Target, a zinc-finger-containing NTP pyrophosphohydrolase from Enterococcus (possibly a single domain): METRDISYTLNGVTIKVRSCGFLINDEMILVHKKKYDDFYALVGGNVKLGESTEEAIHREFGEELNISIEIKQLIWVVENFYTYDSKKVHEFMFVYLIDSNNELPTETFEMNSNIFSWFSKS

Starting binder, a nanobody: EVQLVESGGGVVQPGGSLRLSCAASGSIFGIDFMAWYRQAPGKQRELVALISISGFAYSADSVKGRFTISRVNAKDTVYLQMNSLRPEDTALYYCYMVQREGRRLENYWGQGTLVTVSS

Here is the predicted structure of the unmutated complex.
């Protein structure tokens, strides 16, 4: 069975839902950058049809980092309006406070075509 | 460009109280979180408290029940109310802010305000 991202264009606006993790490790905040992006964002991705936002964050961290996580709580829901690749986007972004069940490098590292780094690193 | 300006640090006796404030100014697009970090001499910097734009608040176990983070209606100022202060709370306290433009995150540090707890 193939599942699709929630991504639908209505009246020239693409509606999306994202689920992101807020992971604090060693007092630092995990962020990532896709290979061709010029900016960092919270680690996460698009929620699929029929998938909960919690299921999505478990899946995304498994896919991008090969780790398992523990969800502590939902801490923020953001309505995010932006233009990306010449498309207007109306995005609902769910941010979860999470813990990693696996150790992570404390320096910048690459995995699965992403660059992972740490905010608040002194 | 964002500037974070802390104030409210000083010298207090054990058991005393202080209120730190941090004002953000400049090119503010949308604040996700503001936080306080602290660094004691010879120690690693640690997260003390965090508050999201929606009002979710977190405090480290070491200060829970004694410190309260809050935001003003203007959304660009954060406070740290510090009660029942102990000598181990002595540190340089830094304001930290993460803002978002679309999916782009930017982070900023203040210069810090010194809190000294001693008799």
């Amino acid at each position: 069975m193939e599942t699709r991202d929630i991504s639908y264009t209505l009246n020239g606006v693409t509606i999306k839902v994202r689920s992101c993790g807020f992971l604090i490790n060693d007092e630092m905040i995990l962020v990532h950058k896709k290979k061709y992006d010029d900016f960092y964002a919270l680690v996460g991705g698009n929620v699929k049809l029929g998938e909960s936002t919690e299921e999505a964050i478990h899946r995304e961290f498994g896919e991008e980092l090969n780790i398992s996580i523990e969800i502590k709580q939902l801490i923020w829901v953001v309505e995010n309006f932006y233009t990306y690749d010449s498309k207007k986007v109306h995005e609902f972004m769910f941010v979860y406070l999470i813990d990693s069940n696996n150790e992570l490098p404390t320096e910048t590292f690459e995995m699965n075509s992403n660059i992972f780094s740490w905010f608040s690193k002194s | 460009e964002v500037q974070l300006v802390e104030s409210g640090g000083g010298v207090v006796q054990p058991g005393g109280s202080l209120r730190l404030s941090c004002a953000a100014s400049g090119s503010i697009f949308g604040i996700d979180f503001m936080a306080w970090y602290r660094q004691a001499p010879g120690k690693q910097r640690e997260l003390v408290a965090l508050i999201s734009i929606s009002g979710f608040a977190y405090s480290a176990d070491s200060v829970k029940g004694r410190f309260t983070i809050s935001r003003v209606n203007a959304k660009d100022t954060v406070y740290l109310q510090m009660n029942s202060l102990r000598p181990e709370d002595t540190a340089l306290y830094y304001c930290y802010m993460v803002q978002r433009e679309g999916r782009r995150l930017e982070n900023y540090w203040g210069q810090g305000t010194l809190v000294t707890v001693s008799s």

The site spans target strands bearing Phe22, Ile29, Lys72 to Asn80 and Phe119, with loops around Glu27, Asp38 to Leu42 and Ser120. Numbering is sequential along each chain, not by an antibody scheme, and residues are the binder's unless marked as the target's. All structures and binding effects here come from computation, not experiment.

Is predicted binding diminished in the CDR2 variant Phe56Ser?

Result: Yes, diminished. Phe56 rests against the target's Gln73 and Ile75. Serine instead hydrogen bonds to the backbone of that Ile75, which apparently cannot make up for the ring's broad surface.

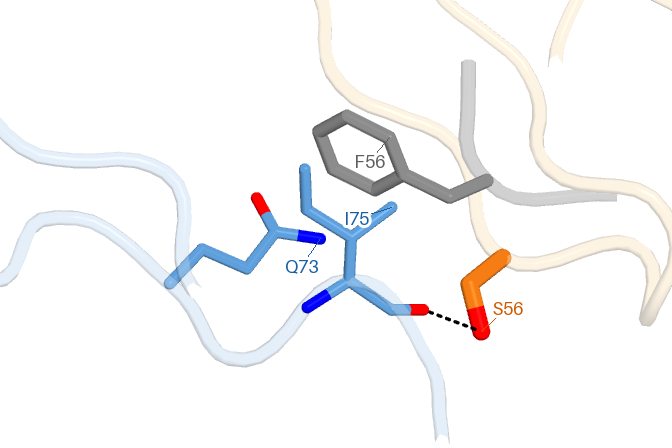
Phe56Ser beside target Gln73 and Ile75, with the old side chain gray, the new one orange and target residues blue. Throughout, dashed lines are the polar contacts of just the one model drawn; the description keeps to bonds found in a majority of the models.

So if I introduce Tyr96Leu in CDR3, does modelled binding go down?

Result: Yes, it drops. Tyr96 lies against the target's Ile29 and Ser120 and hydrogen bonds to the latter's backbone. Leucine meets target Phe119 instead, suggesting that a shorter side chain with no hydroxyl cannot do the same job.

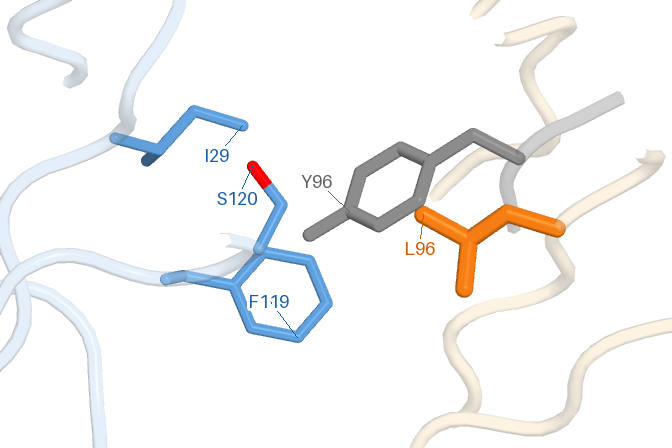
Tyr96Leu with target Ile29, Phe119 and Ser120.

Compared with the working design, does Gly102Asp plus Leu105Phe, both in CDR3, improve predicted binding?

Result: No, it declines sharply, and the variant cannot be placed reliably on the target. Gly102 normally bonds through its backbone to target Asn80. Leu105 pairs backbones with target Tyr40 and nestles among target Ala41, Leu42 and Phe119. Added bulk at either position might disrupt this close fit.

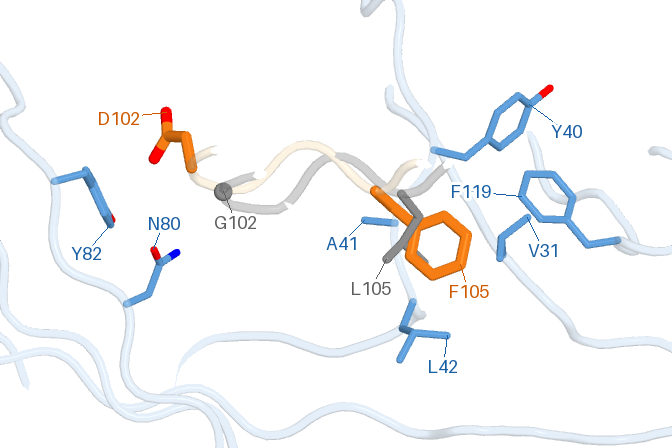
Leu105Phe and Gly102Asp near target Tyr40, Ala41, Leu42, Asn80 and Phe119.

Is expected binding diminished with Phe33Leu in CDR1 plus Tyr96Leu and Arg104Tyr in CDR3?

Result: Yes, greatly, and the binder shifts position. Position 33 leaves target Phe22, and Leu96 only grazes the surface. Tyrosine at 104 has no positive charge to sustain arginine's salt bridge to target Asp38. These losses cannot be weighed separately.

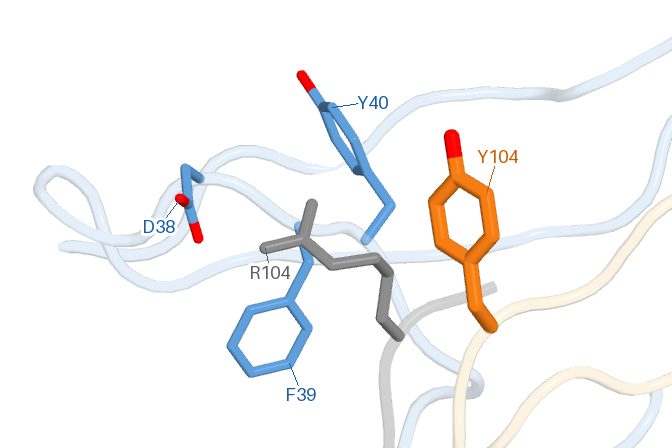
Arg104Tyr with target Asp38, Phe39 and Tyr40.

So if I introduce Ser52Ala and Ile53Leu in CDR2, along with Tyr96Arg, does predicted binding go down?

Result: Yes, it drops. Leu53 settles against target Trp76 more fully than isoleucine does, but Ala52 loses serine's faint contact with that strand. Arg96 merely brushes target Ile29 and Ser120, plausibly because a flexible, charged chain is a poor stand-in for a flat ring.

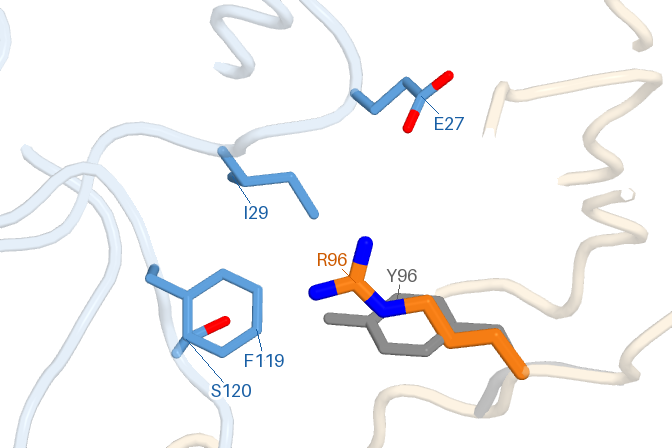
Tyr96Arg with target Glu27, Ile29, Phe119 and Ser120.

Against the working design, does Ser52Tyr with Tyr96Arg improve modelled binding?

Result: No, it declines steeply, and no dependable binding arrangement emerges. Ser52 sits just off target Ile75 and Trp76, where a large ring may not fit. That is a guess, since Tyr96 is replaced too.

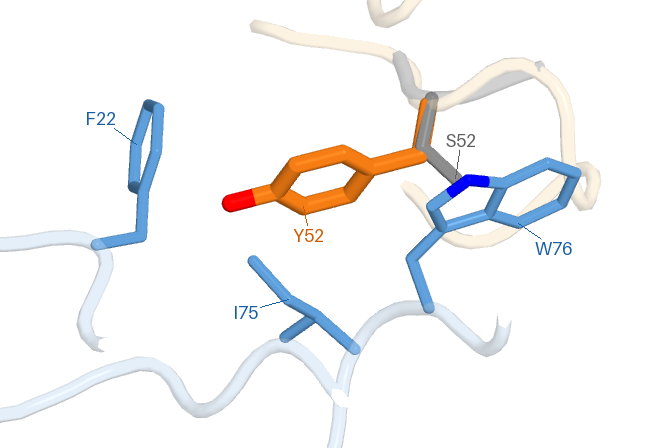
Ser52Tyr, laid onto the earlier design's pose, with target Phe22, Ile75 and Trp76.

Is predicted binding diminished in the Ile53Val, Tyr96Leu and Arg104Asn variant?

Result: Yes, diminished. Val53 gains contact with target Trp76, but Leu96 finds no lasting partner. Neutral Asn104 stays against target Phe39 while giving up the salt bridge and backbone hydrogen bond to target Asp38. Tyr96Leu is costly even alone, so the share due to Arg104Asn is unclear.

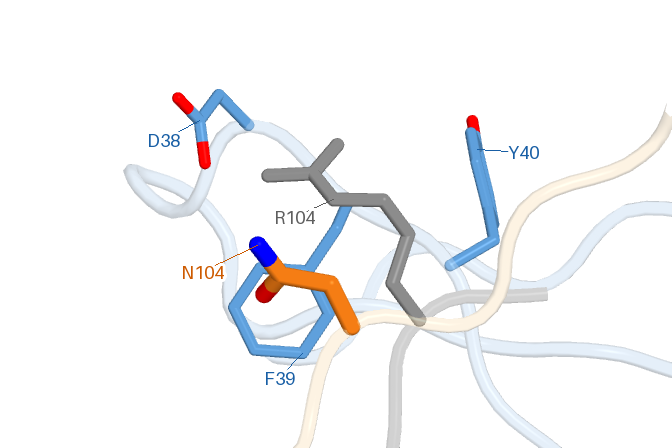
Arg104Asn with target Asp38, Phe39 and Tyr40.

So if I introduce Ile53Ser in CDR2 and Asn107Glu in CDR3, does expected binding go down?

Result: No, it goes up, and both substitutions enter the working design. Ser53 gives up only a marginal contact with target Trp76. Glu107 keeps asparagine's contact with target Phe119 and adds a hydrogen bond to the backbone of target Ser120. Its longer reach may help, though neither substitution is tested alone.

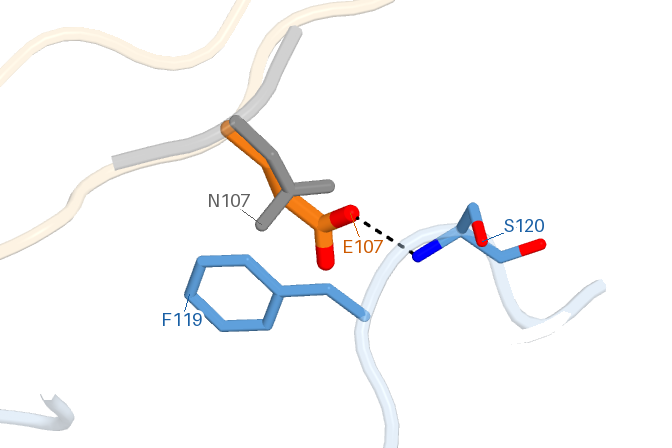
Asn107Glu with target Phe119 and Ser120.

Compared with this working design, does Asp32Asn in CDR1 improve predicted binding?

Result: No, it declines. The uncharged asparagine lies more snugly against target Trp76, but Arg100 and Gly102 both lose contacts with target Asn80. The cost may therefore arise indirectly, in CDR3.

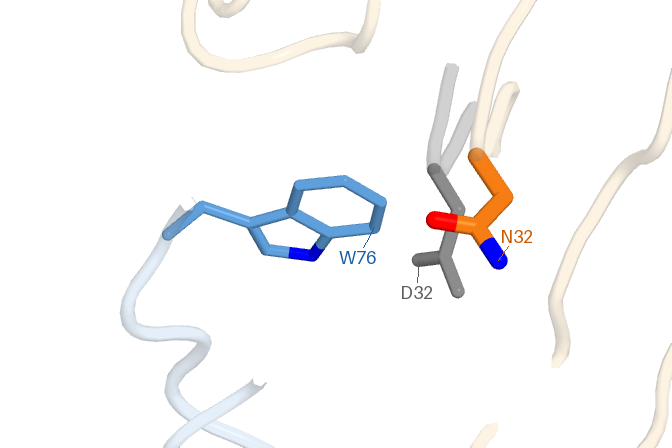
Asp32Asn beside target Trp76.

Is modelled binding diminished in the CDR3 variant Arg100Leu?

Result: No, it is enhanced, and Leu100 is carried forward. Arginine touches target Val78 and hydrogen bonds to target Asn80, whereas leucine turns to target Trp76. Ile31 now meets target Trp76 and Val78, and Ser53 hydrogen bonds to that tryptophan. This hydrophobic patch seems to prefer compact, nonpolar neighbours to a long, charged one.

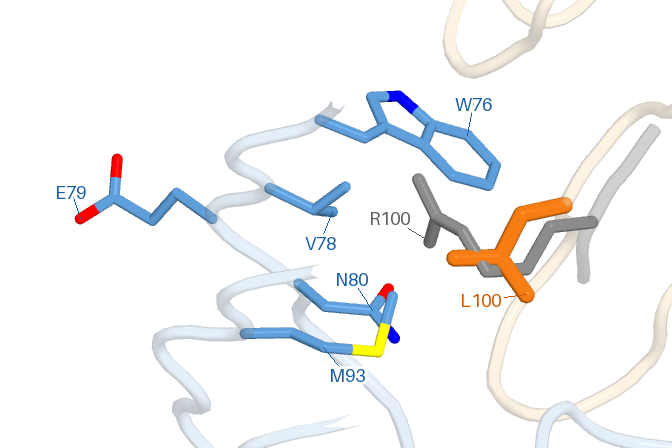
Arg100Leu with target Trp76, Val78, Asn80 and Met93.

So if I introduce Leu50Asp and Ser54Asn in CDR2, along with Arg104Met, does predicted binding go down?

Result: Yes, it drops heavily. Asp50 abandons leucine's contact with target Phe22, a nonpolar ring ill suited to a carboxylate. Position 54 moves its hydrogen bond from the backbone of target Val77 to that of target Ile75. Met104 still touches target Phe39 but loses the bonds to target Asp38. Any of these could contribute.

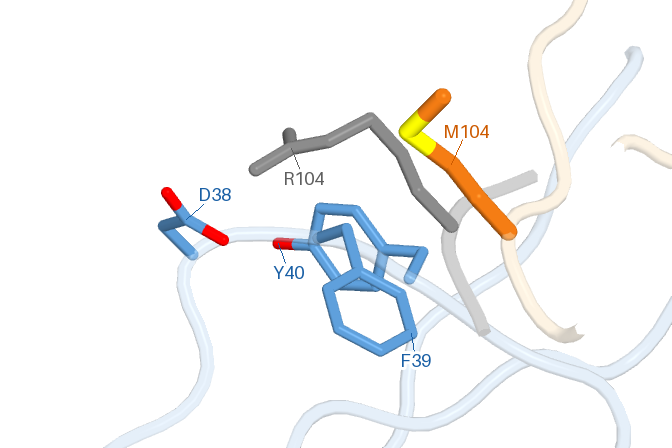
Arg104Met with target Asp38, Phe39 and Tyr40.

Relative to the working design, does Phe33Leu alone improve expected binding?

Result: No, it is on a par, and the working design keeps Phe33. The ring by now touches target Phe22, Ile29 and Trp76, while leucine retains only the first. A smaller hydrophobic side chain appears sufficient, perhaps helped by new CDR2 contacts with target Gln73 and Ile75.

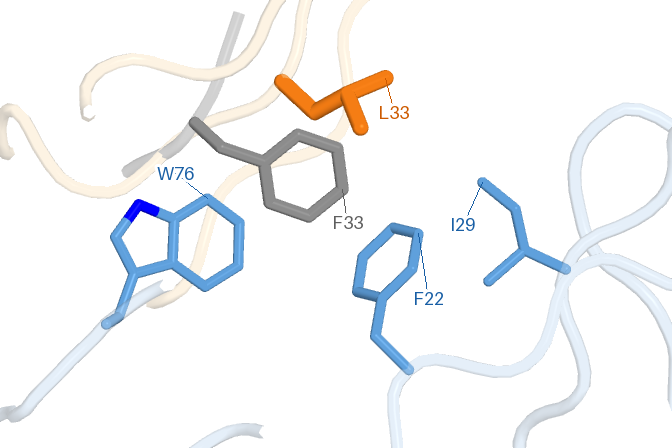
Phe33Leu with target Phe22, Ile29 and Trp76.

Is predicted binding diminished with Ser54Asn plus Tyr96Phe?

Result: Yes, diminished. Asn54 again trades target Val77 for the backbone of target Ile75, and also touches target Trp76. Phe96 preserves the ring's contacts with target Ile29 and Ser120 but, lacking the hydroxyl, loses the hydrogen bond. Either change could be responsible.

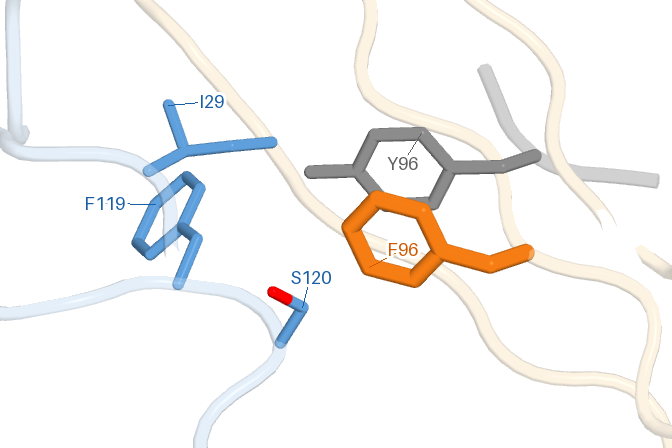
Tyr96Phe with target Ile29, Phe119 and Ser120.

So if I introduce Asp32Asn again, now with Leu100 present, does modelled binding go down?

Result: Yes, it drops sharply. Both side chains only skim target Trp76. Elsewhere, Ser52 loses a hydrogen bond to the backbone of target Ile75 and framework Gln44 loses its bonds to target Asp26, while other contacts form. These shifts do not readily explain so large a fall.

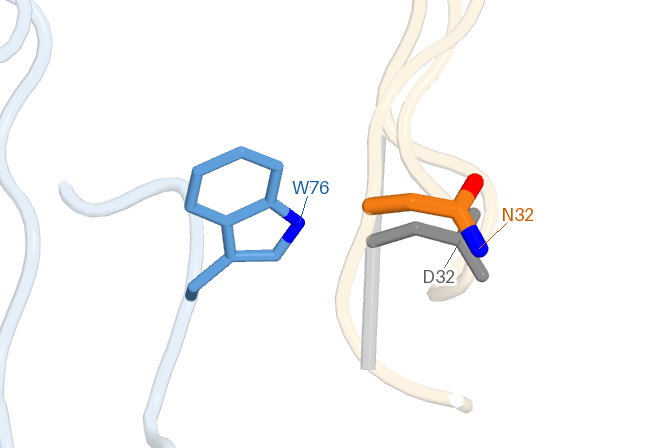
Asp32Asn next to target Trp76.

Compared with the working design, does Asp32Asn with Phe33Leu and, in CDR3, Val98Leu improve predicted binding?

Result: Yes, it improves, and all three substitutions are kept. Asn32 still only skims target Trp76, and Leu33 touches target Phe22 and Trp76. Leu98 reaches target Phe22 as well as valine's partner, target Phe119, perhaps filling room left by the smaller residue 33. Tyr58 also gains contact with target Lys72. Since Asp32Asn alone is unfavorable, Phe33Leu alone is neutral and Val98Leu is never isolated, the credit belongs to the combination.

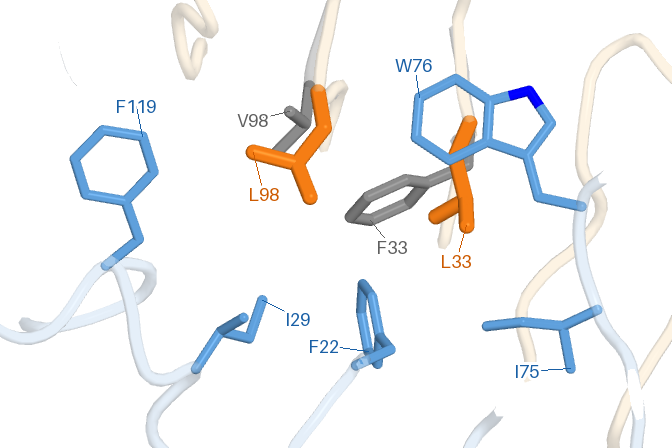
Phe33Leu and Val98Leu with target Phe22, Ile29, Ile75, Trp76 and Phe119.

The best design overall carries Asp32Asn, Phe33Leu, Ile53Ser, Val98Leu, Arg100Leu and Asn107Glu. It has a confidently modelled interface and is predicted to bind far better than the start.

Final sequence: EVQLVESGGGVVQPGGSLRLSCAASGSIFGINLMAWYRQAPGKQRELVALISSSGFAYSADSVKGRFTISRVNAKDTVYLQMNSLRPEDTALYYCYMLQLEGRRLEEYWGQGTLVTVSS

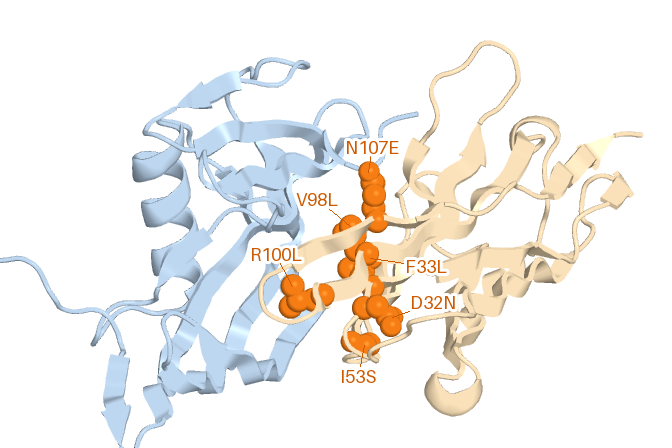
The whole final complex, with the target pale blue, the binder pale orange and side chains that differ from the start as orange spheres.

For this target, the predictions favor hydrophobic cover over its exposed rings: Leu33, Leu50 and Leu98 around target Phe22, and Leu98 and Leu105 against target Phe119. Near target Trp76 and Val78, they prefer leucine to arginine at 100, with Ile31 making the contact in the final design. They also favor aromatic side chains at two positions, Phe56 beside target Ile75 and Tyr96 across target Ile29 and Ser120.

Polar contacts complete the preferred interface. Small serines at 52 to 54 bond to the target strand from Ile75 to Val77, Arg104 pairs with target Asp38, and Glu107 reaches the backbone of target Ser120. The backbones of Gly102 and Leu105 bond to target Asn80 and Tyr40.

The predictions argue against serine at 56, replacing Tyr96, and making Asp32Asn on its own. On evidence from combined substitutions only, they also discourage a charge at 50, a large ring at 52, asparagine at 54, added bulk at 102 or 105, and a neutral residue at 104.